The target was a Nudix hydrolase domain-containing protein from Actinomycetes.

Target sequence: MASGVLFTDGGDRVLLVEPSYKPQWEIPGGSVDENESPWATASRELAEELGMTRQPGRLLVVDHVLPQEPWTEAVVFVFDGGVLSQSEVDKLEFVDGEILSAGFYDIGQARKLLRDRLAGRVEAALSALQSGTTVLCEQGRPVG

Starting antibody Fv, with heavy (H:) and light (L:) chains each numbered sequentially: VH: QITLKESGPTLVKPTQTLTLTCTVSGFSLTEYHVHWIRQPPGKALEWLGVILLGGQTKYNAAFMSRLTITKDNSKNQVVLTMNNMDPVDTATYYCARLSHSMMALDYWGQGTLVTVSS VL: DIQMTQSPSSLSASVGDRVTITCKASQDIEDDLAWYQQKPGKAPKLLIYDATKRETGVPDRFSGSGYGTDFTFTISSLQPEDIATYFCQQDKLRPTTFGQGTKLEIK

The two are predicted to dock like this:
Amino acid sequence: MASGVLFTDGGDRVLLVEPSYKPQWEIPGGSVDENESPWATASRELAEELGMTRQPGRLLVVDHVLPQEPWTEAVVFVFDGGVLSQSEVDKLEFVDGEILSAGFYDIGQARKLLRDRLAGRVEAALSALQSGTTVLCEQGRPVG
Amino acid sequence: QITLKESGPTLVKPTQTLTLTCTVSGFSLTEYHVHWIRQPPGKALEWLGVILLGGQTKYNAAFMSRLTITKDNSKNQVVLTMNNMDPVDTATYYCARLSHSMMALDYWGQGTLVTVSS
Amino acid sequence: DIQMTQSPSSLSASVGDRVTITCKASQDIEDDLAWYQQKPGKAPKLLIYDATKRETGVPDRFSGSGYGTDFTFTISSLQPEDIATYFCQQDKLRPTTFGQGTKLEIK
């Protein structure tokens, strides 16, 4: 299992992070540790990656990512992180050295920076935020 | 139209420094990573390094002591510098861009053959 | 670093044959695998990304499968223009690495 956090600038731009150890960009978050809830993971990863003490908001997306197995480890949760100003983003501390940069991007830009299924997940999360719903996805595509 | 084109000398003497320029068009260097890859005649591809969106670089450990990659976003140029060339460095040198959505090198330059000989 | 091992290193087949090339990663790369075609004297061309997805304009006879460490590239019906060397590449973790290539010839 993994948890991600959607931050916006108060409009339609989303916060993306550039990792140091892999080429794929991401939203803030990470893998759920043994005996840890996805909610607790979101809070922990914000502190570890961004030096941020913030509780995540409501659940926006559950994304079932097959392939192969284990099927419980292929589930990603995306929580509402709320709004960050550009000045707050400029002050972020990349505590563990795993993040090179962070910034706000609209969906068109995000699709150029994110792997397709992550871009789909983020778009679904933004839509869920705006409509006040929670969206079930498969491979980053809304279902149902 | 997305293009990348390598330019620079095609003949270099041993011990000299090679400088190659990759000129890109149809995309921004602030949005895509650019890689340098070479291929010795009849041999496999060898990855040399990458320059990231913010200008940071990652190099192949085998070459990092003599390899520098820089870019100028406003000029659409990525520059490879390789010191102390040796005949074993004779290869076709390519620049290529990374598509993050595909996690793959979706556009390559035509390549430039660099021969290192006395 | 993640090592990519390709098999076979060379292959000869007839027009119309089904061709299979394999690539093995030294550790789990999920589906972060690409396949490239390189014709003699030309730059590599992307054929398959995400292990299974064809790039735009790539004929249906080219396909990929696999997940984790074991990957297969298939040409369902070999054509004369498919004479090339084929490479796999992982970009799951830095540094990116390539397979050594498979040279495909037609009998």

All structures and binding changes here were computed by a predictive model, and none was measured.

## Candidate 1: H:L53I

H:Leu53 in CDR-H2, which only grazed target Trp25 and Leu113, was replaced by isoleucine. The substitution was predicted to be strongly destabilizing for binding. The Fv could no longer be placed reliably, and the starting design remained the incumbent. Branching nearer the backbone may have disturbed the loop, but such faint contacts hardly explained the loss.

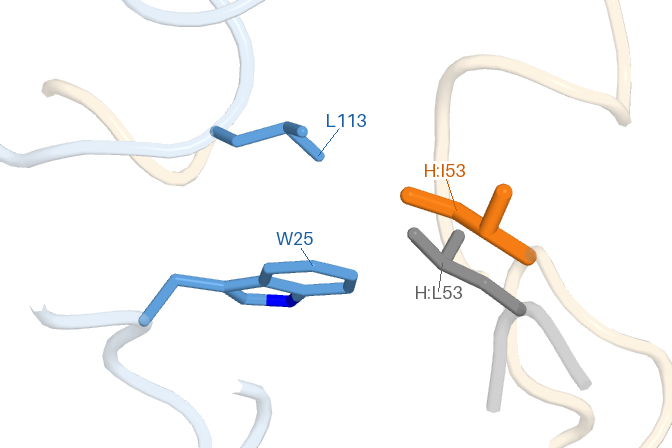
H:L53I beside target Trp25 and Leu113, with the old side chain in gray, the new one in orange and target residues in blue. Dashes in these pictures mark polar contacts in a single prediction; only those that persist from model to model count as bonds in the text.

## Candidate 2: L:L93D

In CDR-L3, L:Leu93 brushed target Tyr21 and Lys22. After its replacement by aspartate, the predicted affinity was far lower. No dependable binding mode emerged, so there was no evidence that the carboxylate could pair with the nearby lysine. The leucine stayed.

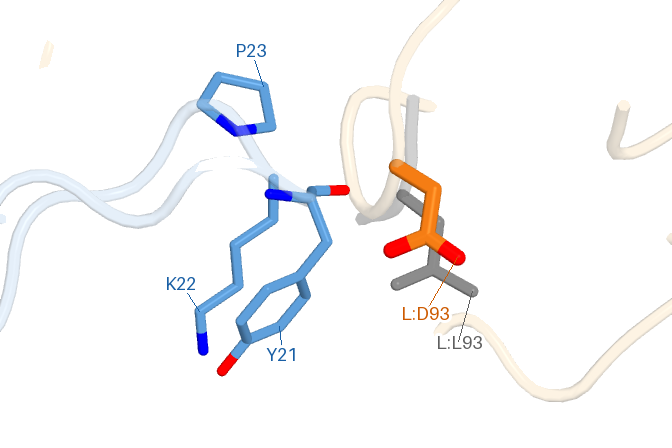
L:L93D with target Tyr21, Lys22 and Pro23.

## Candidate 3: L:L93T

The same leucine, at the margin of target Tyr21 and Lys22, became a small, uncharged threonine. With L:L93T, the modelled hold on the target loosened sharply. The complex was again ill defined, and the substitution was dropped. Negative charge alone therefore seemed unlikely to account for the sensitivity here.

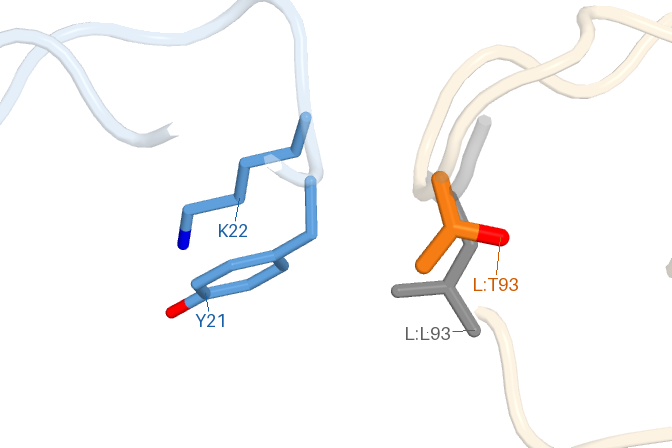
L:L93T next to target Tyr21 and Lys22.

## Candidate 4: L:L93Y

Tyrosine put a large aromatic ring where L:Leu93 had skimmed target Tyr21 and Lys22. This variant was expected to bind much more weakly than the incumbent. It gave no trustworthy pose and was set aside. The sparse contacts did not explain why such different side chains fared alike; perhaps the starting interface was marginal enough for any of them to upset it.

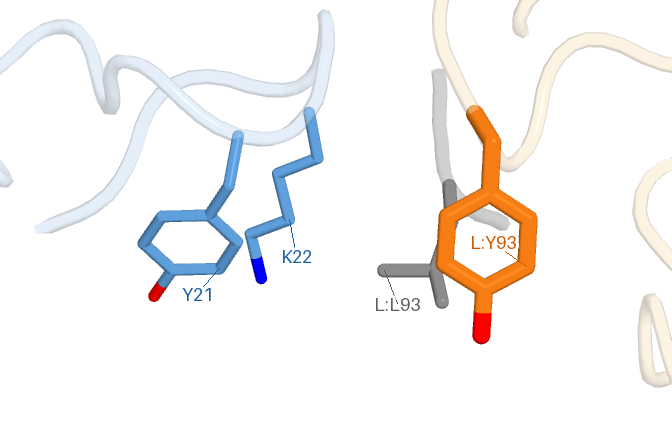
L:L93Y alongside target Tyr21 and Lys22.

## Candidate 5: H:M103Q

H:Met103 in CDR-H3 lay against target Pro23, Gln24 and Arg115 and was changed to glutamine. The computed verdict was a severe destabilization of binding, with no settled placement of the Fv. Glutamine has a similar reach, but its amide is costly to bury and probably suited the proline ring and neighboring aliphatic stems less well than a thioether. Methionine was retained.

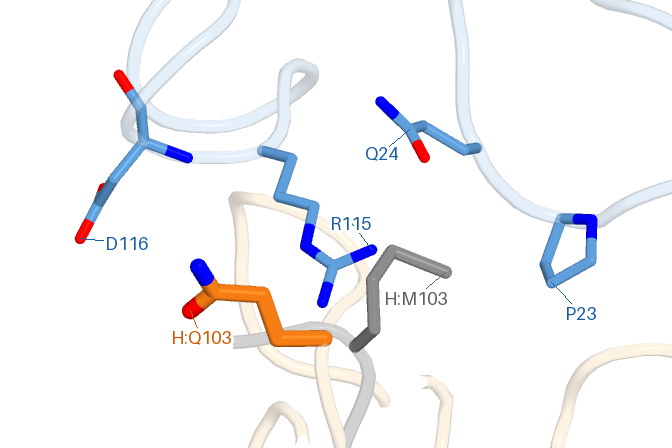
H:M103Q laid onto the incumbent's pose, with target Pro23, Gln24, Arg115 and Asp116.

## Candidate 6: L:D50R

L:Asp50 in CDR-L2 formed a salt bridge with target Arg115, as did L:Asp31 and L:Asp32. After the charge reversal L:D50R, the predicted affinity fell steeply. The docking became too uncertain to read contacts from, but the likely cause was the exchange of a salt bridge for repulsion between arginines. The aspartate was kept.

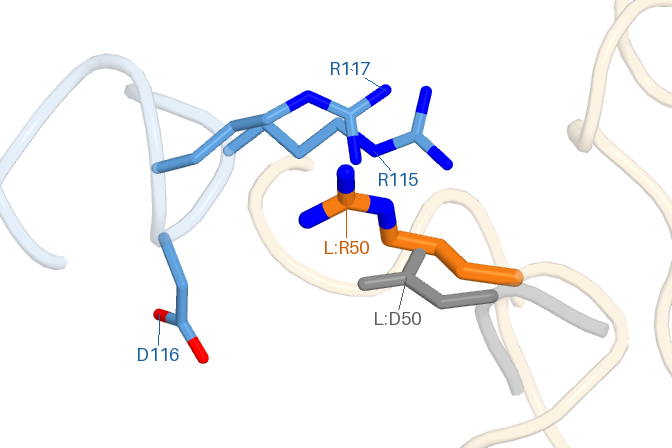
L:D50R superposed on the incumbent's pose, with target Arg115, Asp116 and Arg117.

## Candidate 7: H:L52I

H:Leu52 in CDR-H2, in glancing contact with target Glu18 and Leu100, was exchanged for isoleucine. With this isomer, the predicted grip slackened greatly. No convincing complex formed, and the incumbent stood. The contacts offered little explanation, although side-chain shape may have mattered to the local packing.

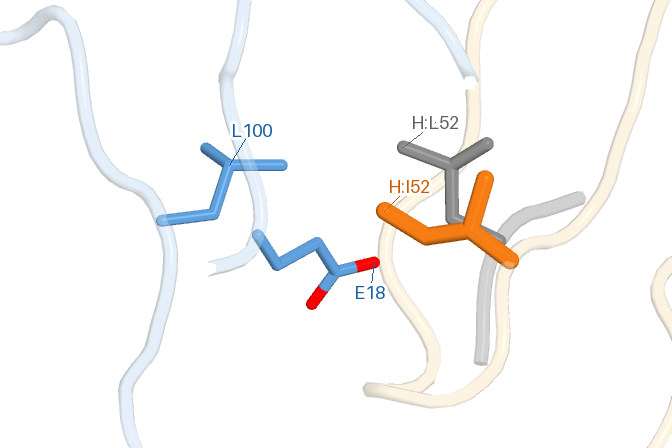
H:L52I near target Glu18 and Leu100.

## Candidate 8: L:R94W

Tryptophan replaced L:Arg94 in CDR-L3. The arginine had hydrogen-bonded to the backbone of target Pro19, Ser20 and Lys22, paired its own backbone with that of Tyr21, and rested along Tyr21, Lys22 and Pro23. The variant was predicted to bind far more strongly and became the incumbent.

L:Trp94 preserved that packing, the backbone pairing and the bond to Lys22, while giving up the bonds to Pro19 and Ser20. Elsewhere, H:Lys58 gained a hydrogen bond to the target Ser20 backbone, and L:Asp91 eased away from target Pro23. A broad, rigid indole probably fitted this loop better than a flexible, charged chain.

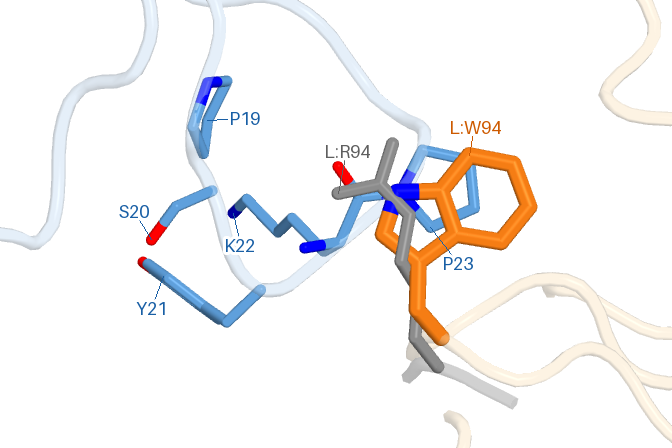
L:R94W against the target loop from Pro19 to Pro23.

## Candidate 9: L:W94T

L:Trp94, spread over target Tyr21, Lys22 and Pro23, was cut down to threonine. The change was computed to be heavily destabilizing for binding. At this position only the backbone pairing with Tyr21 survived, and L:Lys92 now sat close to the like charge of target Lys22. Threonine was presumably too short to cover the loop as arginine and tryptophan had, and tryptophan was carried forward.

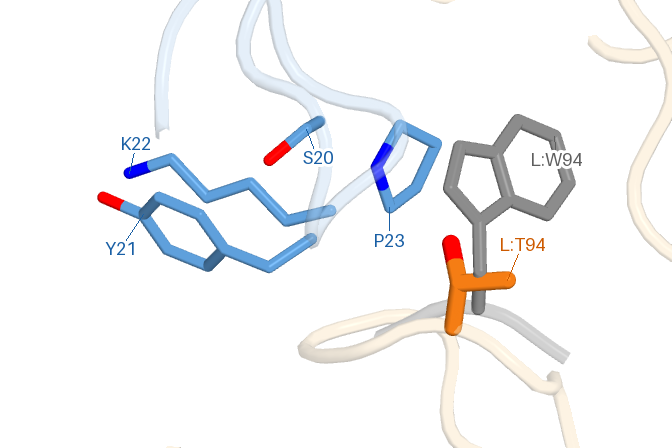
L:W94T with target Ser20, Tyr21, Lys22 and Pro23.

## Candidate 10: L:D91L

L:Asp91 in CDR-L3, by now only just reaching target Pro23, was changed to leucine. After L:D91L, the predicted affinity was higher, and the substitution joined L:R94W in the incumbent. Leucine touched the proline just as lightly, so direct contacts did not explain the gain. Removing a charge beside a nonpolar ring may have lowered the cost of shedding water.

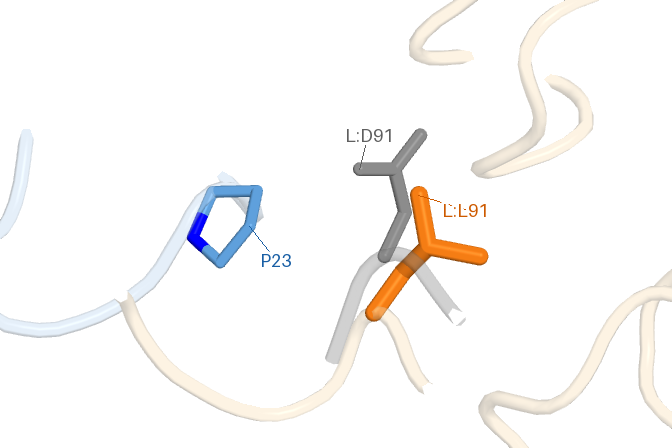
L:D91L beside target Pro23.

## Candidate 11: H:L52F

Phenylalanine took the place of H:Leu52, still on the fringe of target Glu18 and Leu100. With the larger side chain, the modelled hold loosened, and leucine was kept.

The ring did pack against target Leu100, while H:Tyr32 met target Lys112 and H:His33 hydrogen-bonded to target Glu18. However, the backbone hydrogen bond between H:Ser101 and target Asp116 disappeared. The bulk may have shifted the heavy-chain loops at a net cost. Together with the isoleucine result, this suggested a preference for leucine's shape.

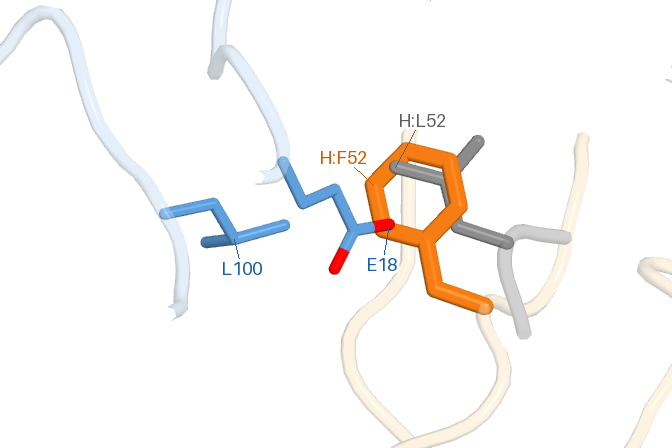
H:L52F with target Glu18 and Leu100.

## Candidate 12: L:K92Y

L:Lys92 in CDR-L3 made passing contact with target Lys22 and Pro23 and was replaced by tyrosine. The variant was expected to bind about on par with the incumbent and was not adopted. Tyrosine was equally peripheral to those residues, which suggested that neither the charge nor a ring counted for much in this pose.

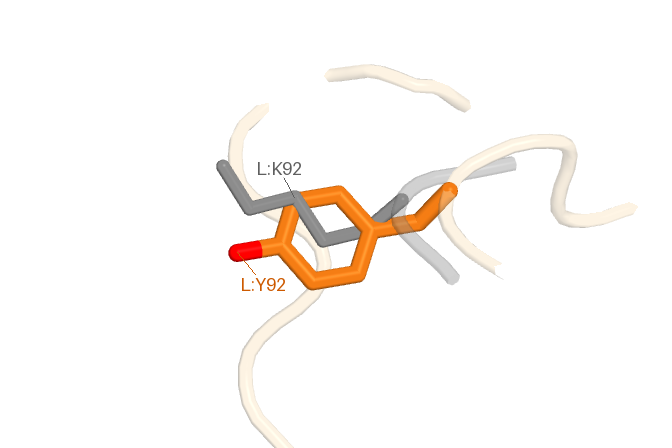
L:K92Y, with no target residue near enough to be drawn.

## Candidate 13: L:T52V

L:Thr52 in CDR-L2 leaned on target Gln68, and valine swapped its hydroxyl for a methyl group. The prediction was essentially neutral for binding. Valine made no persistent contact with the target, so the threonine's contact had probably contributed little. The incumbent was unchanged.

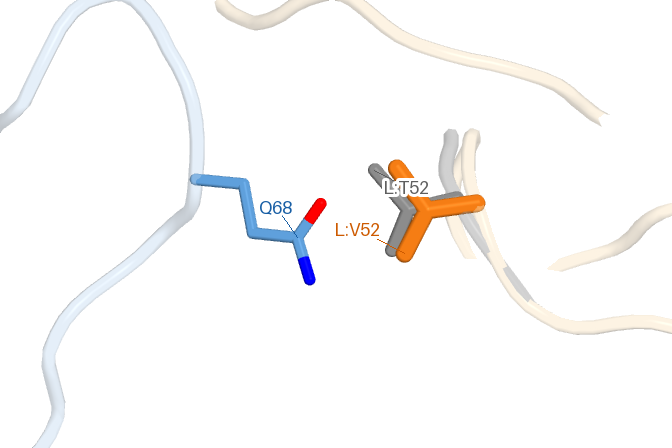
L:T52V near target Gln68.

## Candidate 14: H:H33Y

H:His33 in CDR-H1 sat just within reach of target Glu18, Pro23 and Trp25. After its replacement by tyrosine, the computed affinity rose, and this candidate became the incumbent. H:Tyr33 hydrogen-bonded to both Glu18 and Trp25. The longer side chain likely closed a gap, delivering a hydroxyl able to donate to the carboxylate and accept from the indole NH.

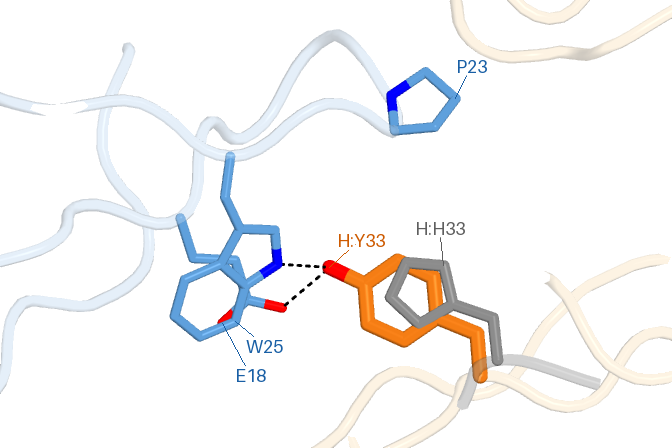
H:H33Y among target Glu18, Pro23 and Trp25.

## Candidate 15: L:L93Q

Glutamine replaced L:Leu93, which in the incumbent lightly touched target Tyr21, Lys22 and Pro23. With L:L93Q, the predicted hold was about the same, and leucine remained. Glutamine made the same faint contacts. Either it was better tolerated than aspartate, threonine and tyrosine, or the interface had become more forgiving; the different backgrounds left this unresolved.

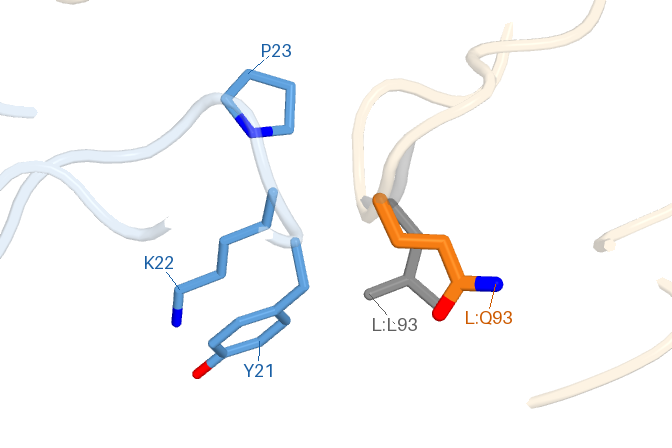
L:L93Q next to target Tyr21, Lys22 and Pro23.

## The resulting Fv

The best design in the series was H:H33Y/L:D91L/L:R94W. It had a confidently modelled interface and was predicted to bind far better than the start.

Its sequence: VH: QITLKESGPTLVKPTQTLTLTCTVSGFSLTEYYVHWIRQPPGKALEWLGVILLGGQTKYNAAFMSRLTITKDNSKNQVVLTMNNMDPVDTATYYCARLSHSMMALDYWGQGTLVTVSS VL: DIQMTQSPSSLSASVGDRVTITCKASQDIEDDLAWYQQKPGKAPKLLIYDATKRETGVPDRFSGSGYGTDFTFTISSLQPEDIATYFCQQLKLWPTTFGQGTKLEIK

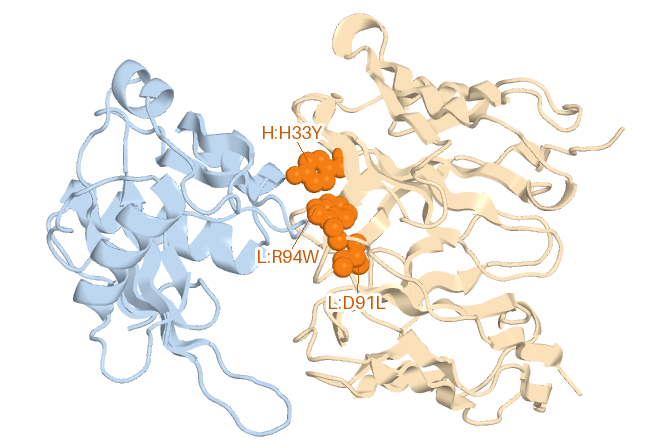
The whole final complex, with the target in pale blue, the binder in pale orange and the side chains that differ from the start as orange spheres.

## What this target wanted

The predictions favored a large, flat side chain, L:Trp94, across the target loop from Tyr21 to Pro23, with nonpolar L:Leu91 and H:Met103 around the proline. They also favored the long reach of H:Tyr33 for hydrogen bonds to target Glu18 and Trp25. Target Arg115 was met by an acidic cluster of L:Asp31, L:Asp32 and L:Asp50, the first also pairing with target Arg117, although only L:Asp50 was varied.

Other parts of the modelled interface went untested. H:His100 packed against target Trp25 and Leu113 and bonded to the Pro23 backbone, while H:Glu31 paired with target Lys112. H:Lys58 and H:Ser101 engaged the target backbone at Ser20 and Asp116, respectively.

The predictions argued against a positive charge facing target Arg115, a short side chain in place of L:Trp94, a polar amide in place of H:Met103, isoleucine at H:Leu52 or H:Leu53, and a phenyl ring at H:Leu52. L:Lys92 and L:Thr52 tolerated the substitutions tried, whereas L:Leu93 was safest left alone or, in the final background, changed to glutamine.